# Side-chain replacements in a minibinder against an RrF2 family regulator

The surface covered by this 65-residue helical minibinder combined helices and loops, with hydrophobic side chains lying alongside charged ones. It belonged to an RrF2 family transcriptional regulator from uncultured Mediterraneibacter sp. All structures and outcomes described here were predicted by computation, and none was checked in the laboratory.

Target sequence: MQLKLTTDYAVRTLMYLAGRRGVVPIAEIAEAMDIPEKYLNRIGLSLRDEGMIVTHRGKNGGYSLGKEPENIRLYDVVLLVEGTVAINRCLEKDDYCERSSARYCTVYKCYSVMQKKWENFLRGVTIAGLLLETSEEEIEKWIDRGADPPIQGKFCGPILDRKAVGVV

Starting binder: GLTPRERRWHEIIFVTQFRYAVERRASSREEAERLLEQFLEAWRERGLAPDEAAARAFIDERFGN

Predicted complex (target, then binder):
Amino acid sequence: MQLKLTTDYAVRTLMYLAGRRGVVPIAEIAEAMDIPEKYLNRIGLSLRDEGMIVTHRGKNGGYSLGKEPENIRLYDVVLLVEGTVAINRCLEKDDYCERSSARYCTVYKCYSVMQKKWENFLRGVTIAGLLLETSEEEIEKWIDRGADPPIQGKFCGPILDRKAVGVV
Amino acid sequence: GLTPRERRWHEIIFVTQFRYAVERRASSREEAERLLEQFLEAWRERGLAPDEAAARAFIDERFGN
Repeated sequence: MQLKLTTDYAVRTLMYLAGRRGVVPIAEIAEAMDIPEKYLNRIGLSLRDEGMIVTHRGKNGGYSLGKEPENIRLYDVVLLVEGTVAINRCLEKDDYCERSSARYCTVYKCYSVMQKKWENFLRGVTIAGLLLETSEEEIEKWIDRGADPPIQGKFCGPILDRKAVGVV
Repeated sequence: GLTPRERRWHEIIFVTQFRYAVERRASSREEAERLLEQFLEAWRERGLAPDEAAARAFIDERFGN
């Protein structure tokens, strides 16, 4: 599974709105978060329909956050934008692999364990957690404990760590 | 060094995270200023571009003069 760029745009939009109060113009979000406005309009319809944002019409319109950031999970955003959180086609709920008997093989069982860990991770990371980001080490410890309860973020560092990725 | 575009991106993220942290974890100007010092230290240690002026403007907006 490779997450779409529009999933990243949705997360950026929600993070920006959580850091602002009230209604934020669409043009401001697009400029600040480096999102093409056409994608932001499209993503906004999906986010609204899921209750993650509220749309406001008129000259002073835009988006406002529709849920508290701690109640918006990465799981919810990925499922909304991607349509699935399944890492493999055989893990979909539509009976695809039942006819192929893949569900009885060791490879399928391994993928099912990976799928559970992936889902636990996605459910444990919220927009609030991203904004109050915990170190990679603390996230790894949390995952090792079964990704439950959700990350209770403390400020441990910026969500941008260019030294960690070797760009700077 | 940072390109102007990278610097602007760092500054936007800095303000976004800082505003959210203040809203959730600061009930006074003193607490918000303590958070600002922690944010500035963390950003500078990582070679990231903070926006101290925008953060201080937000503190003034949130807690008044």

Each candidate was made from the reference, the best design up to that point, and compared with it. Replacements always refer to binder positions.

## R25F

R25F, at the end of the binder's first helix, was predicted to be helpful. The arginine had hydrogen-bonded to the backbone of target G153, whereas phenylalanine lay against target L132 and L160. Covering these leucines probably outweighed the packing lost at binder W9, Q17 and L48 as the pose moved. This candidate became the reference.

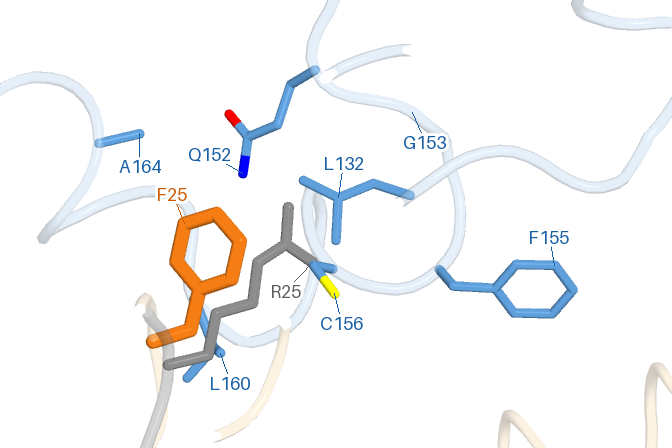
R25F is shown near target L132, G153 and L160, with the old side chain gray, the new one orange and target residues blue. The close-ups each come from a single predicted structure, whose polar contacts are dashed; a bond that most other predictions lack is treated as absent in the text.

## F25L

F25L was predicted to be very harmful. With the ring that had met target L132 and L160 gone, the binder could not be placed reliably. Hydrophobicity alone seemed insufficient here, and phenylalanine was retained.

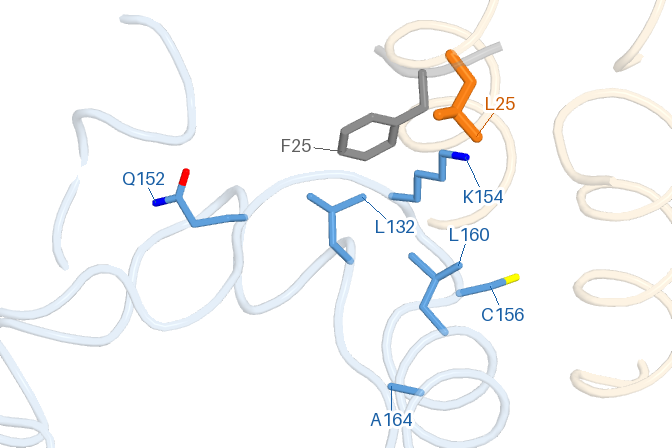
F25L is shown with target L132 and L160.

## E11Q+V15D+E23Q

The first-helix combination E11Q+V15D+E23Q was predicted to be harmless, leaving the design about level. Binder position 11 still had no steady partner, while D15 gained a salt bridge to target R20. Binder Q23 kept the packing against target R21 and added a hydrogen bond to the G19 backbone. The pose changed, but the new contacts brought no net benefit, so the reference stood.

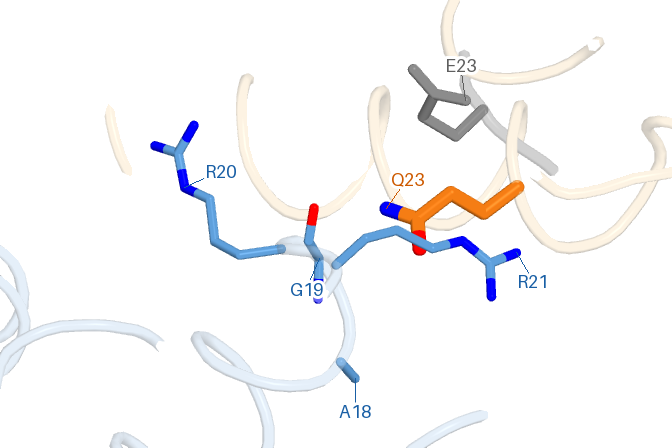
E23Q is shown with target G19, R20 and R21.

## R34L

In the second helix, R34L was predicted to be severely harmful and was dropped. No dependable pose emerged, although the arginine had made no lasting target contact. The contacts did not explain this result.

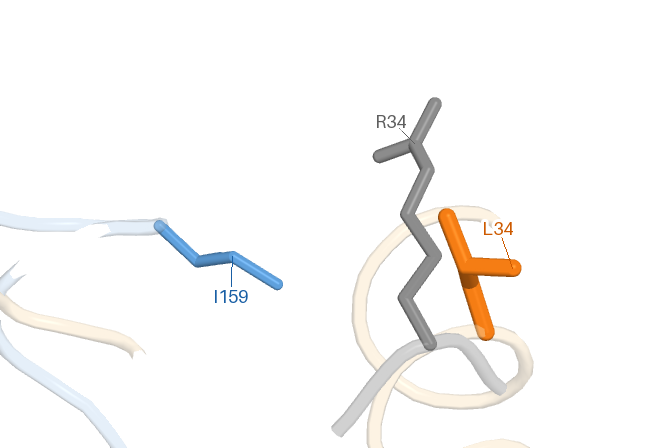
R34L, overlaid on the earlier pose, is shown with target I159.

## I12F+R19F+E31W

I12F+R19F+E31W was predicted to be highly harmful and was discarded. Binder I12 had rested against target Y16 and A32, binder R19 had sat near the like-charged target R20, and binder E31 had lacked a steady partner. With all three made aromatic, the binder's placement became uncertain, and no single replacement could be blamed.

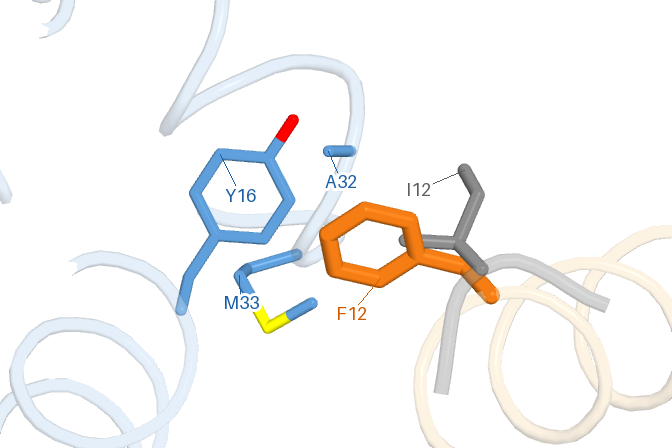
I12F, overlaid on the earlier pose, is shown with target Y16, A32 and M33.

## A26Y

The loop replacement A26Y was predicted to be harmful. Tyrosine reached target L160 and A164, which alanine had not engaged, but binder I13 lost its packing against target M33. Extra hydrophobic contact did not make a better design, and alanine stayed.

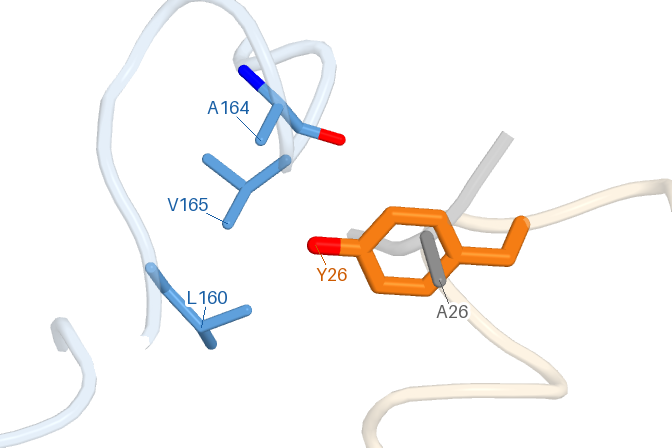
A26Y is shown with target L160, A164 and V165.

## R8W

R8W, in the first helix, was predicted to be very harmful and was not kept. Arginine had held no steady target contact, yet the tryptophan candidate had no reliable pose. Losing a surface charge may have mattered, but the contacts offered no explanation.

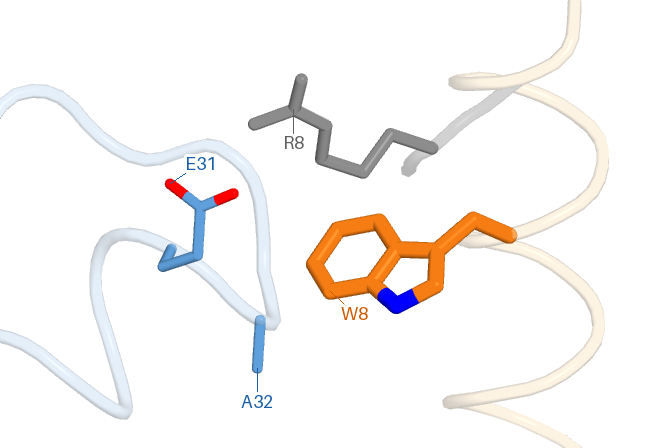
R8W is shown with target E31 and A32.

## R5K+T16I+F39Y

R5K+T16I+F39Y was predicted to be very helpful. Lysine preserved the salt bridge to target D34. Threonine had only grazed target M15, Y16, G19 and L131, whereas the larger, nonpolar isoleucine settled against them. In the second helix, the ring at position 39 moved from target F155 to I159 and L160.

Binder R19 also gained a hydrogen bond to the target R20 backbone, and binder A42 met target I159, although binder R24 lost its salt bridge to target E70. Better filling of the hydrophobic surface was a plausible cause, but no replacement was isolated. All three entered the reference.

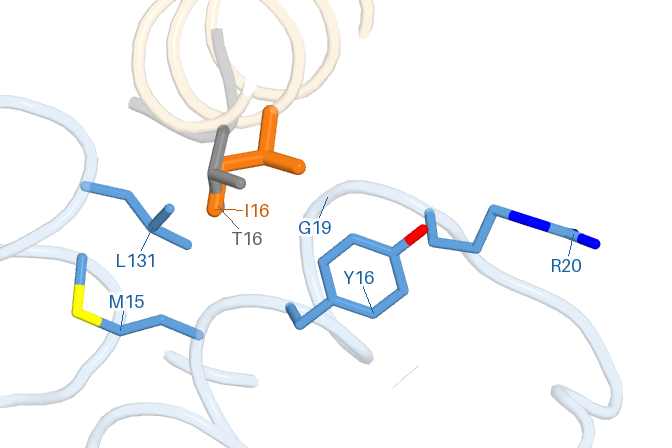
T16I is shown with target M15, Y16, G19 and L131.

## E6Q+E23Q+R34A

E6Q+E23Q+R34A was predicted to be harmful and was set aside. Binder position 6 had no steady partner either way, and position 34 lost a faint contact with target V165. Position 23 exchanged its packing and salt bridge with target R21 for a hydrogen bond to the G19 backbone. The lost charge pair was a likely contributor, since the earlier, harmless candidate containing E23Q had no such bridge to lose.

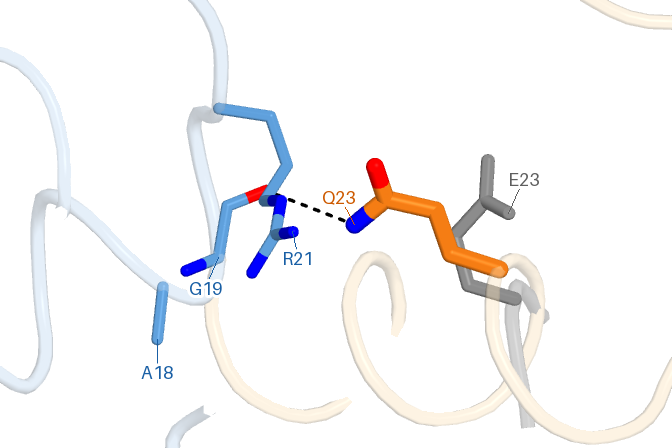
E23Q is shown with target A18, G19 and R21.

## Y39L

On its own, Y39L was predicted to be severely harmful. Tyrosine had covered target I159 and L160, but leucine met target F155 in an altered pose, and binder R46 lost its salt bridge to target E133. The larger ring probably helped position the second helix, and it was retained.

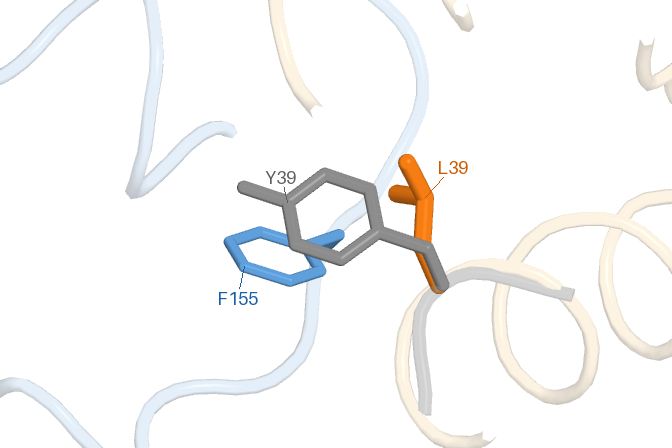
Y39L is shown with target F155, with the old binder overlaid on the new pose.

## V15D+E23Q+L48E

V15D+E23Q+L48E was predicted to be harmful, so the reference was unchanged. Neither new acid found a steady partner. Binder Q23 still touched target R21 and bonded to the G19 backbone, but the salt bridge disappeared, as did the hydrogen bonds from binder R19 to the backbone of target G19 and R20. Disruption of this polar cluster may have caused the decline.

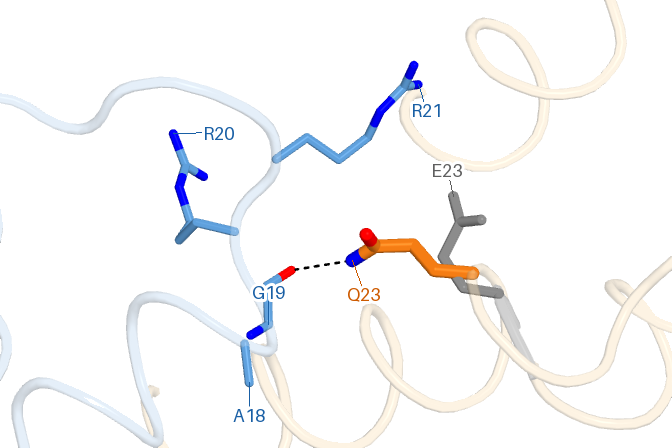
E23Q is shown beside target A18, G19, R20 and R21.

## Q38S

The second-helix replacement Q38S was predicted to be harmful and was not adopted. Glutamine had only brushed target I159, L160 and A164, and serine made no steady contact. Binder Y39 and A42 also parted from target I159, and binder Y20 lost its hydrogen bond to target E70. The longer side chain may have supported the surrounding interface.

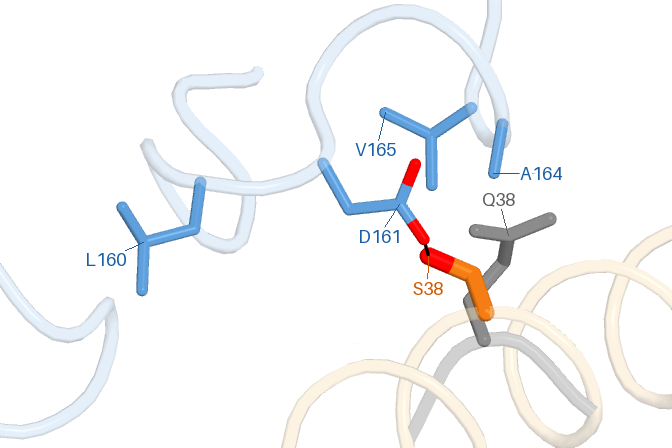
Q38S is shown with target L160, D161, A164 and V165.

## I16V+F25I+F58S

I16V+F25I+F58S was predicted to be very harmful and was dropped. In a shifted pose, valine kept target M15 and Y16 and gained M33, but lost G19 and L131. Binder I25 only skimmed target L132, and position 58 in the third helix lost its slight contact with target R21. Binder R19 also lost its bonds to the target backbone. The smaller side chains probably underfilled the interface, though their separate effects were unknown.

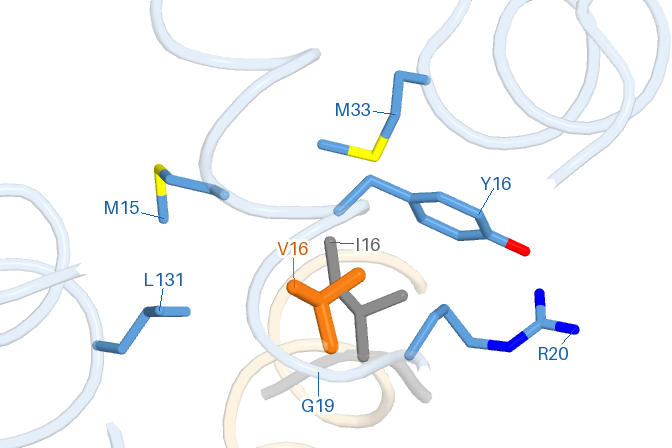
I16V is shown with target M15, Y16, M33 and L131.

## R19Y

R19Y was predicted to be highly harmful. Arginine had hydrogen-bonded to the backbone of target G19 and R20, while tyrosine merely leaned against G19. Binder I16 and A42 lost packing too. Arginine was kept, its flexible reach and multiple donors apparently better suited to backbone carbonyls at the end of a target helix.

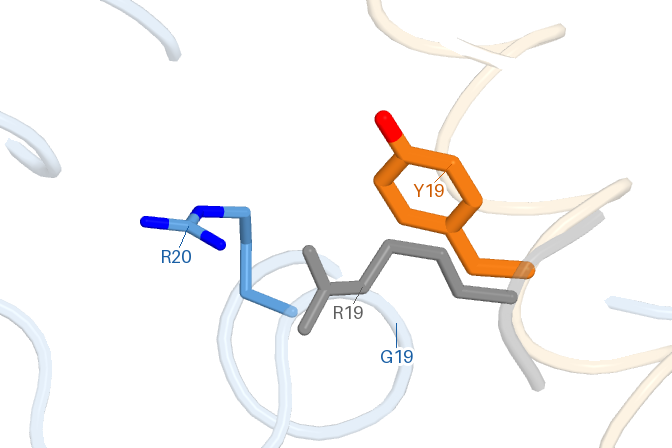
R19Y is shown with target G19 and R20.

## W9Y+R24L+R46Q

Together, W9Y+R24L+R46Q were predicted to be severely harmful and were not carried forward. The smaller ring at binder position 9 retained target M33 but lost R12. Leucine at position 24 firmed up a marginal contact with target L132, while glutamine at 46 gave up both the salt bridge to target E133 and the packing against I159. The binder moved, and the losses seemed to outweigh the gain.

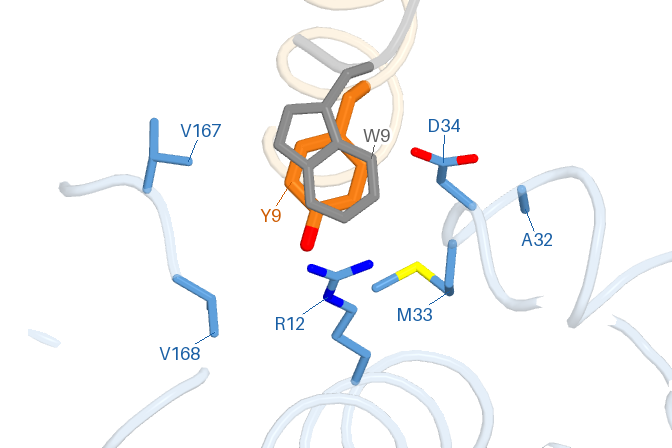
W9Y is shown with target R12 and M33.

## W9D+L35Y+Y39V

W9D+L35Y+Y39V was predicted to be very harmful and left the reference in place. Aspartate kept none of tryptophan's packing against target R12 and M33. As the pose changed, binder position 35 moved from target V165 to F155 and L160, while binder V39 held target I159 but lost L160. Removing large rings from both helices was a plausible cause, though the effects could not be separated.

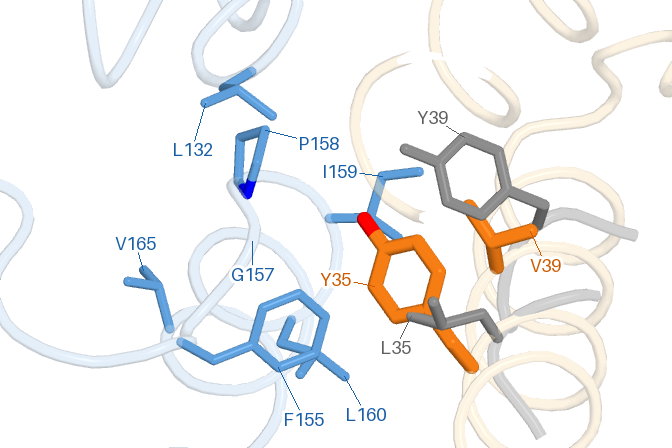
L35Y and Y39V are shown with target F155, I159, L160 and V165.

## The final design: R5K+T16I+R25F+F39Y

The best design carried R5K+T16I+R25F+F39Y and was predicted to be far better than the start, with a confidently modelled interface.

Final binder: GLTPKERRWHEIIFVIQFRYAVERFASSREEAERLLEQYLEAWRERGLAPDEAAARAFIDERFGN

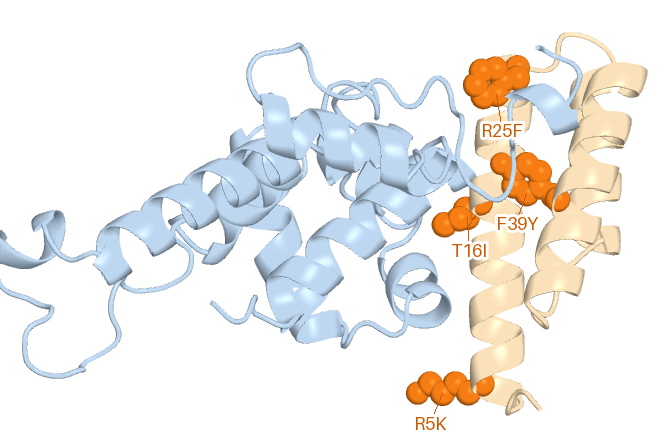
The whole final complex is shown with the target pale blue, the binder pale orange and the side chains that differ from the start as orange spheres.

The predictions favored substantial hydrophobic side chains along the binder's first helix: W9 against target R12 and M33, I12 against target Y16 and A32, I16 against target M15 and L131, and Y20 and F25 against target L132. On the second helix, binder Y39, A42 and W43 gathered around target I159. Single replacements supported aromatic rings over leucine at positions 25 and 39, whereas the other preferences rested on combined replacements or contacts alone.

Among polar residues, the predictions favored arginine at binder position 19 for the target backbone and glutamine over serine at 38. Less directly, they supported complementary charges at binder positions 5, 23 and 46, facing target D34, R21 and E133 respectively. They disfavored shrinking the hydrophobic anchors, putting tyrosine at loop position 26, and making binder R8 or R34 hydrophobic, even though those arginines had little contact with the target.